# Designing a minibinder for a SnoaL-like protein

The target is a SnoaL-like domain-containing protein from Actinomycetes.

Target sequence: MAGLQRHPLVDTAVRYHQAVGRGAVGEELAGFFHEDVVQREYPNVLFPDGAVRDLAGILEAAERGRGVLRCQSFDVLNAVAVGEQVALEVDWAGTLAVALGDLPSGHVLRARIAVFLEFRDGRIVAQRNYDCYERSRRAGQGEAG

Starting binder: MKYEDLSGREKLAVDLTTSLLKRIAEKLRSNPSPDEGMEKAKQEVKDFVPVMHFLGYDVEIDV

Predicted starting complex, target first:
């Protein structure tokens, strides 16, 4: 939490991202969410039409991600909180466990992420992600050849 | 139908499948024995399936 606001929900948002970075799945991951959560991933390189997930979908995606990423990290650069809403700016990196398109196993994907969280009773009830992946050189298209 | 007329999800599926086929061809072409090349090609397909599932494609390939 060094250098960030000490809003309780910012602490929770940071812990959530740290848990995901450590590979949290199942009950540990579910504990961050309200049962009525809606997670929206806006269109990006990996999900060109975006995705919308309920709690079960969030948990399933996390399990599937363990087979695709060897590891990942979330570096929180900025946080803003008002009431029960938190917005974070995050540097994300994920190391491929297997090939993805023209990117080999071991390649490091990077994205700058804006994430907006709404909380209810201390749990995430809404999440909106805007994931800006590093372009061409790392997104399969840049290595086509 | 041309590639540029495809949706974003369709283009991604085509791109990932094309890349898979290229990797398979390379494994078959560049390995010292046909048996080794075939086993490496099968592994490429096995690794491809969970990636497609993670990306939300309902793919089933038995190798």
């Amino acid at each position: 939490m060094a250098g960030l606001q000490r809003h309780p929900l910012v602490d929770t948002a940071v812990r959530y991202h740290q848990a995901v970075g450590r590979g949290a799945v199942g009950e540990e991951l579910a504990g961050f969410f309200h049962e009525d959560v809606v997670q929206r991933e806006y269109p990006n390189v990996l999900f060109p039409d975006g995705a919308v997930r309920d709690l079960a979908g969030i948990l399933e995606a996390a399990e599937r991600g363990r087979g695709v990423l060897r590891c990942q990290s979330f570096d929180v650069l900025n946080a803003v909180a008002v009431g029960e809403q938190v917005a974070l700016e995050v540097d994300w990196a994920g190391t491929l466990a297997v090939a993805l398109g023209d990117l080999p196993s071991g390649h490091v994907l990077r994205a700058r992420i804006a994430v907006f969280l709404e909380f209810r009773d201390g749990r995430i009830v809404a999440q909106r992600n805007y994931d800006c992946y590093e372009r061409s050189r790392r997104a399969g298209q840049g290595e086509a050849g | 139908m041309k590639y540029e007329d495809l949706s974003g999800r369709e283009k991604l599926a085509v791109d990932l499948t094309t890349s898979l086929l290229k990797r398979i061809a390379e494994k078959l072409r560049s390995n010292p024995s046909p048996d080794e090349g075939m086993e490496k090609a099968k592994q490429e397909v096995k690794d491809f399936v969970p990636v497609m599932h993670f990306l939300g494609y309902d793919v089933e390939i038995d190798v």

All structures and outcomes here are computed predictions, plausible but never checked by measurement.

## Contacts along the two helices

Problem: What do L12Q in helix 1 and H53R in helix 2 do to the starting binder?

Solution: They are predicted to impair binding, so the start remains the running best. Q12 trades leucine's packing against target L46 for a hydrogen bond to its backbone. R53 keeps the backbone hydrogen bond to target R64 but brings like charges together. Lost packing, repulsion or both may be responsible.

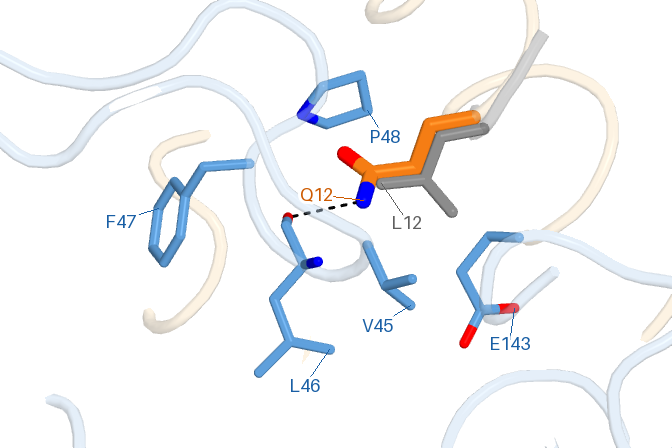
L12Q, with the old side chain gray, the new one orange, and target V45, L46, F47 and P48 blue. These views use one predicted model apiece and draw its polar contacts as dashes; some don't hold up in repeat predictions, and the text doesn't count them.

Problem: How does the binder respond to R23S in helix 1 with V51L in helix 2?

Solution: Predicted binding is severely impaired, and both are dropped. R23 normally touches target A99 and hydrogen-bonds to the backbone of target G101, while binder V51 meets target V68. Serine may be too short to reach, but the variant cannot be placed reliably, so its contacts are unknown.

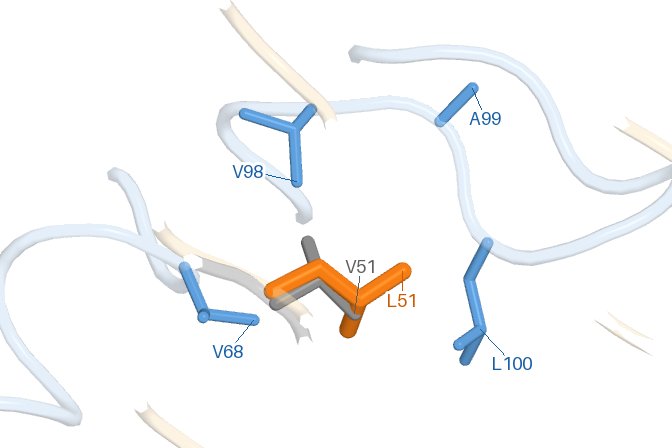
V51L beside target V68, V98, A99 and L100.

Problem: What if helix 1 takes R9N and L12R?

Solution: This step is predicted to impair binding greatly and is discarded. In the running best, R9 lies against target D49, and L12 against target L46 and P48. The new arrangement is uncertain, though removing a charge near an acid and adding one at a nonpolar patch could both be costly.

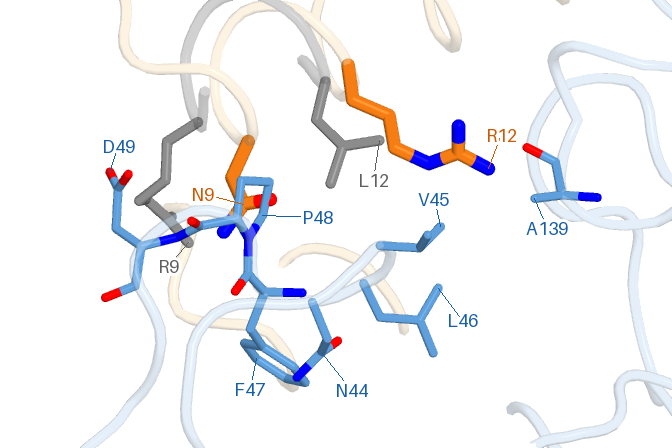
L12R and R9N overlaid on the earlier pose, near target L46, P48 and D49.

Problem: What follows from S19A in helix 1 and P50K in helix 2?

Solution: The pair is predicted to improve binding and joins the running best. A19 gives up serine's hydrogen bond to target D102 but stays against target G101. Where proline only grazes target V68, K50 rests on target G67, and binder R23 adds a hydrogen bond to the backbone of target L103. Both new residues favor helices more than the old ones, which may explain the gain.

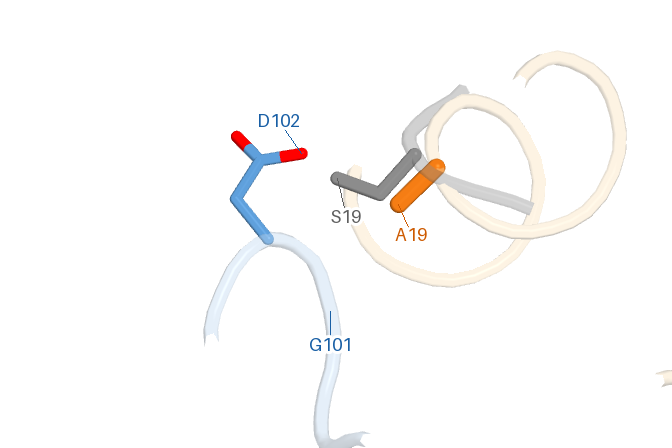
S19A beside target G101 and D102.

Problem: How do L16F and A19L, about a turn apart on helix 1, affect this design?

Solution: They impair modelled binding and are set aside. F16 extends from target L100 to G101, and L19 from target G101 to D102. However, the two contacts just gained by binder R23 and K50 disappear, perhaps because the added bulk changes how the helices sit.

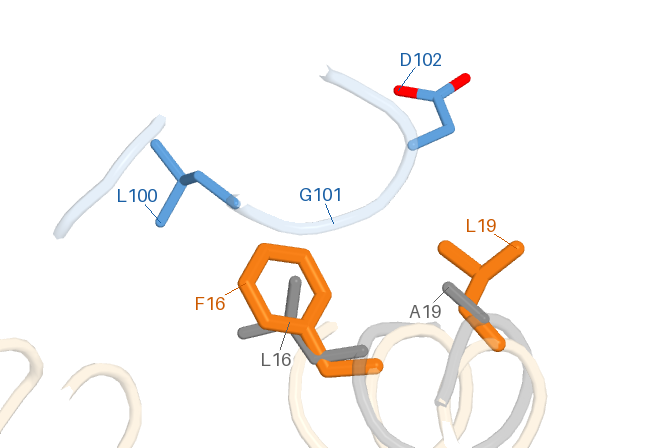
L16F and A19L with target L100, G101 and D102.

## The end of helix 2 and the face of helix 1

Problem: What comes of L55A at the end of helix 2, with D58G in the following loop?

Solution: Binding is predicted to be much impaired, so neither stays. L55 nestles against target L46 and F47, whereas alanine merely brushes the latter, and binder L12 also loses target L46. A broken hydrophobic cluster is a likely cause. Position 58 makes no lasting contact either way, but glycine could loosen the loop.

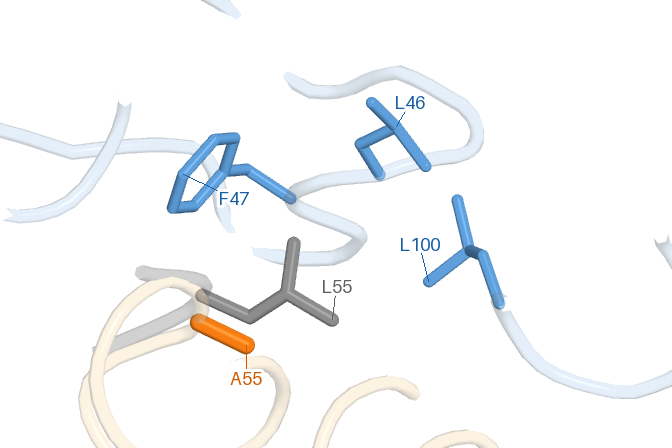
L55A near target L46, F47 and L100.

Problem: Where do L12Y and H53E leave the design?

Solution: They are expected to impair binding, and the running best stands. Y12 still meets target L46 and P48, and E53 keeps the packing and backbone hydrogen bond with target R64. Only binder K50's contact with target G67 is lost, so the contacts explain little.

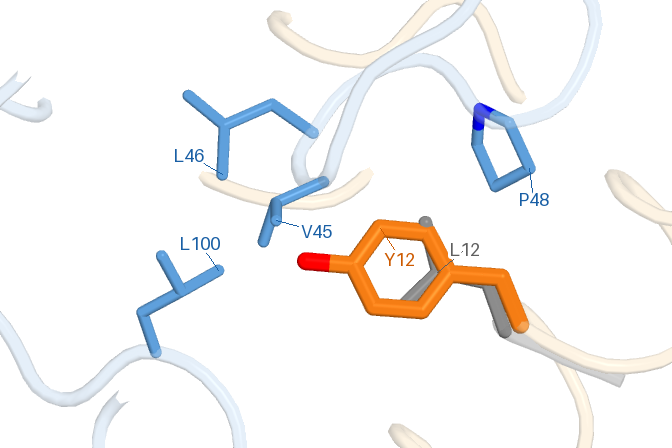
L12Y among target V45, L46, P48 and L100.

Problem: What is the effect of L16Q with A19G?

Solution: A large impairment is predicted, with no trustworthy placement of the binder, and both are rejected. L16 and A19 ordinarily cover target L100 and G101. Polar glutamine is plausibly a poor partner for leucine, while glycine removes a methyl group and may weaken the helix.

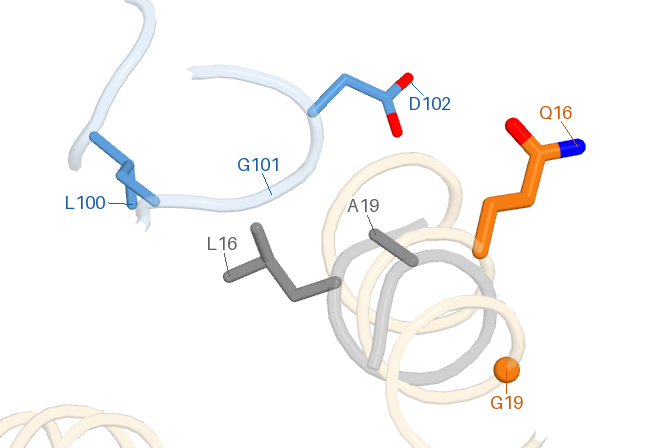
L16Q and A19G superimposed on the earlier pose, with target L100, G101 and D102.

Problem: How does helix 2 take to D47F and K50R?

Solution: These mutations are predicted to impair binding sharply and are not kept. Beforehand, D47 touches target V98 and K50 touches target G67. Phenylalanine might seem a natural partner for valine, but the modelled complex is too uncertain to show what either new side chain does.

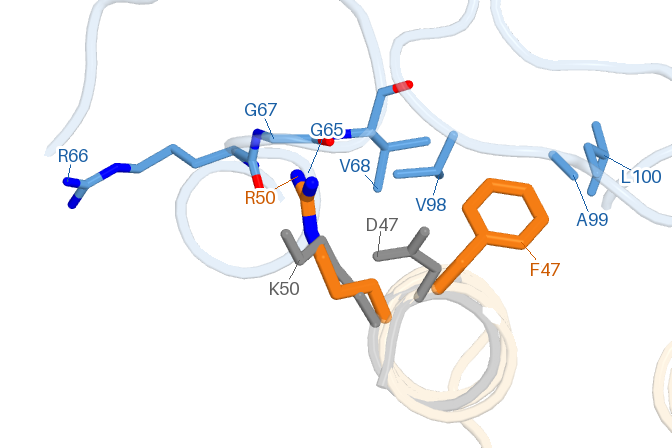
D47F and K50R laid over the earlier pose, near target G67, V68 and V98.

Problem: What happens when R9M accompanies K50N?

Solution: Computed binding is heavily impaired, leaving the running best as it is. M9 spreads over target F47, P48 and D49, with a backbone hydrogen bond to the last, yet offers that acid no positive charge. N50 only skims target G67 and V68, and binder L55 loses target L46. These losses may outweigh the new packing.

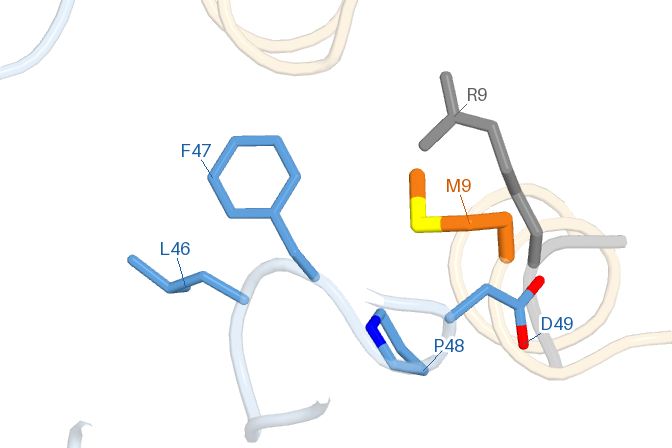
R9M alongside target L46, F47, P48 and D49.

Problem: What do D47E and L55Y, both in helix 2, bring?

Solution: They are predicted to impair binding substantially, and neither is retained. E47 stays on target V98. Y55 keeps leucine's partners, reaches target L100 and hydrogen-bonds to the backbone of target L46. Meanwhile, binder R9, L12 and K50 each lose a packing contact, suggesting that the larger ring displaces other parts of the interface.

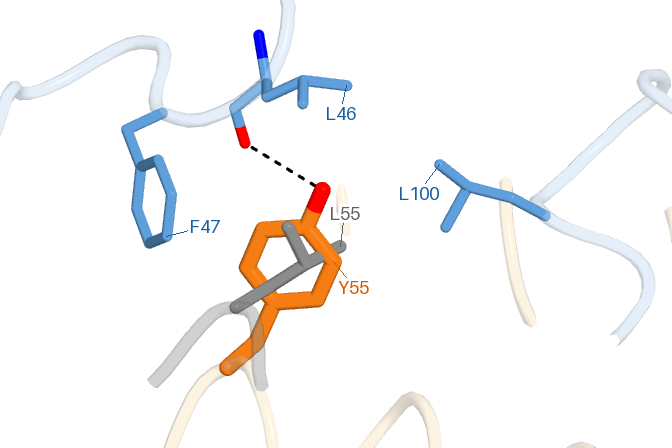
L55Y with target L46, F47 and L100.

## Around target G101 and R64

Problem: How does the design fare with A19V and R23V in helix 1?

Solution: Predicted binding is greatly impaired, so the pair is dropped. V19 touches target D102 as well as G101, but V23 has no stable contact, and the binder shifts. Valine cannot replace arginine's hydrogen bonds to the target backbone at G101 and L103, which probably help anchor the helix.

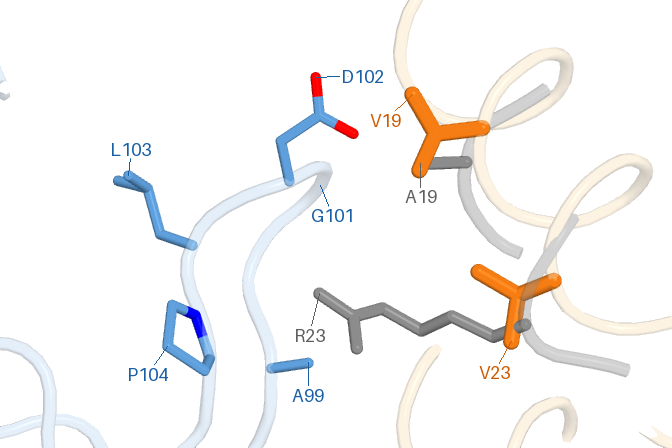
R23V and A19V near target A99, G101, D102 and L103.

Problem: What if helix 2 gains two arginines through D47R and H53R?

Solution: The step is expected to impair binding severely and is rejected. R47 still touches target V98. R53 retains the backbone hydrogen bond to target R64 but loses the packing and again puts like charges close together, making repulsion plausible. Binder R23 also lets go of target L103.

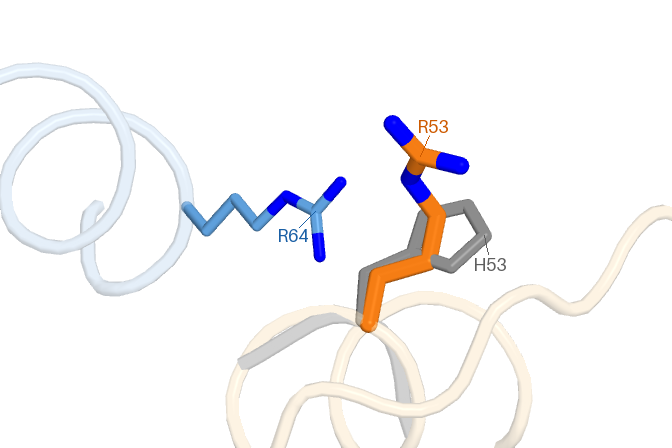
H53R next to target R64.

Problem: Which way do A19G and K50I move the design?

Solution: They impair predicted binding and are left behind. I50 preserves the contact with target G67, whereas G19 hardly reaches target G101. Alanine's methyl group may matter for both packing and helix stability, though isoleucine could share the blame.

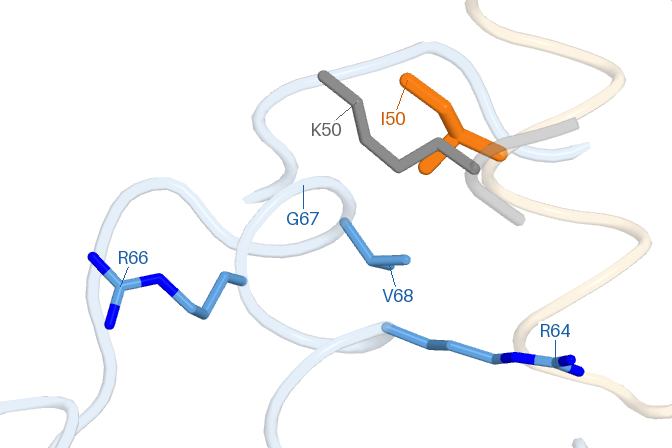
K50I beside target R64, R66, G67 and V68.

Problem: What results from R9F in helix 1 and F54Q in helix 2?

Solution: Binding is predicted to be far weaker, and neither carries forward. The mutations remove the charge beside target D49 and the ring lying across target R64, G65 and V68. Either could matter, but no dependable arrangement emerges to show new contacts.

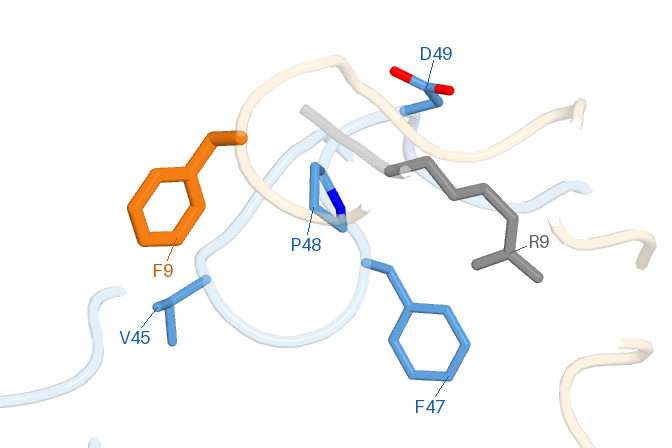
R9F placed on the earlier pose, with target V45, F47, P48 and D49.

Problem: What about a methionine in each helix, through L16M and F54M?

Solution: Predicted binding is essentially unchanged, so the running best stays. M16 holds target L100 and adds G101, while M54 holds target G65 and V68 but loses R64. Binder R23 and L55 each shed a contact too. Flexible, nonpolar methionine seems an adequate substitute at these two positions.

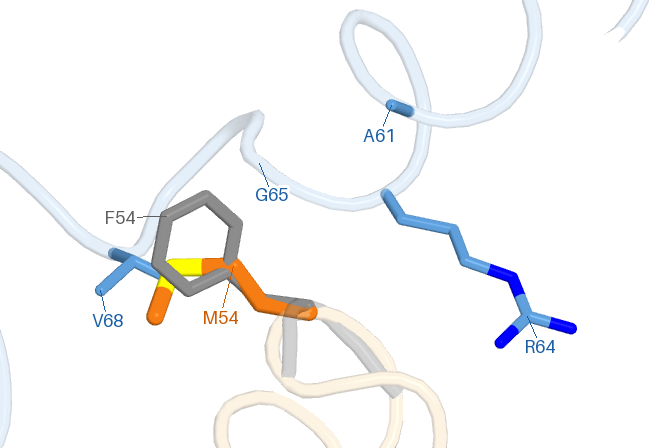
F54M among target A61, R64, G65 and V68.

## Beside target V98, F47 and D49

Problem: What changes with D47N in helix 2 and G56N in the loop after it?

Solution: Together they are predicted to improve binding, giving a new running best. N47 stays against target V98, and N56 settles against target F47, which glycine scarcely reaches, although binder K50 leaves target G67. The gain could come from removing a charge beside valine, from covering the aromatic ring, or from both.

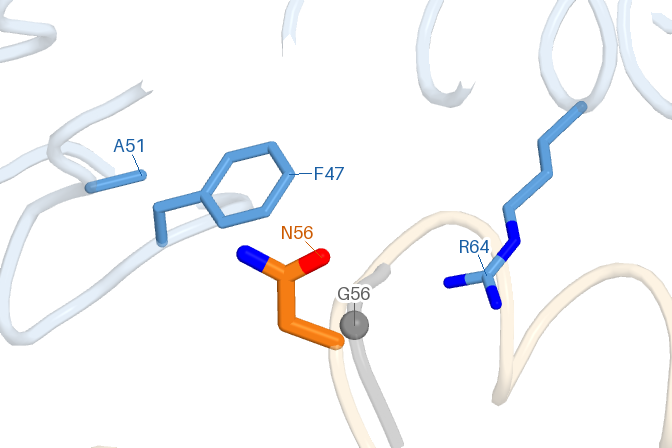
G56N near target F47, A51 and R64.

Problem: How does this design respond to R9L with the reversal N47D?

Solution: The combination is predicted to impair binding strongly and is discarded. L9 has a backbone hydrogen bond to target D49 in place of arginine's packing. D47 still meets target V98, but binder N56 loses target F47. Losing the positive charge at position 9 may hurt, though its effect cannot be separated from the reversal.

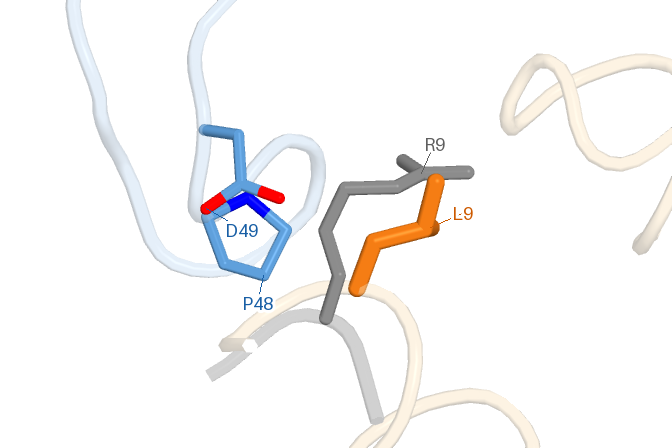
R9L beside target P48 and D49.

## The whole interface

The best design overall carries S19A, D47N, P50K and G56N. Its interface is modelled with confidence, and it is predicted to bind far better than the start.

Final binder: MKYEDLSGREKLAVDLTTALLKRIAEKLRSNPSPDEGMEKAKQEVKNFVKVMHFLNYDVEIDV

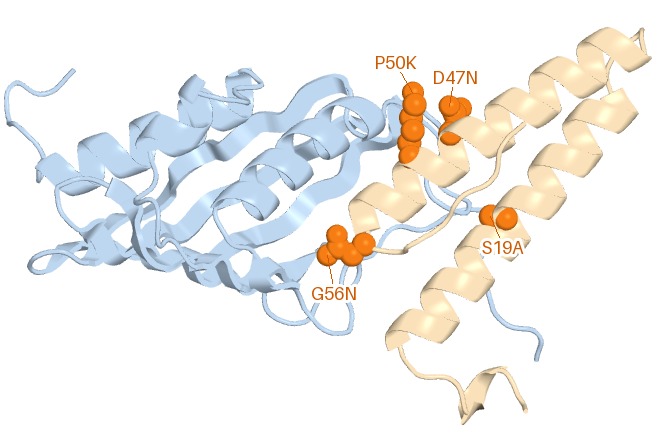
The final complex, with the target pale blue, the binder pale orange and the mutated side chains as orange spheres.

The predictions favor a nonpolar center: binder L12 and L55 on the target's L46 to P48 loop, L16 on target L100, and V51 and F54 around target V68. Methionines appear tolerated at binder positions 16 and 54.

Around that center, they favor arginine at 9 beside target D49, arginine at 23 to reach the target backbone, and a small alanine at 19 facing target G101. They also favor lysine over proline at 50, and neutral asparagines at 47 and 56 against target V98 and F47. Because the mutations come in pairs, each individual preference is an inference.

The predictions argue against polar replacements in the center, larger rings at binder positions 12, 16 and 55, shortening R23 or L55, glycine or bulk at 19, and arginine at 53 beside target R64. Extra contacts alone are a poor guide, since several variants that add them lose existing ones and are predicted to bind less well.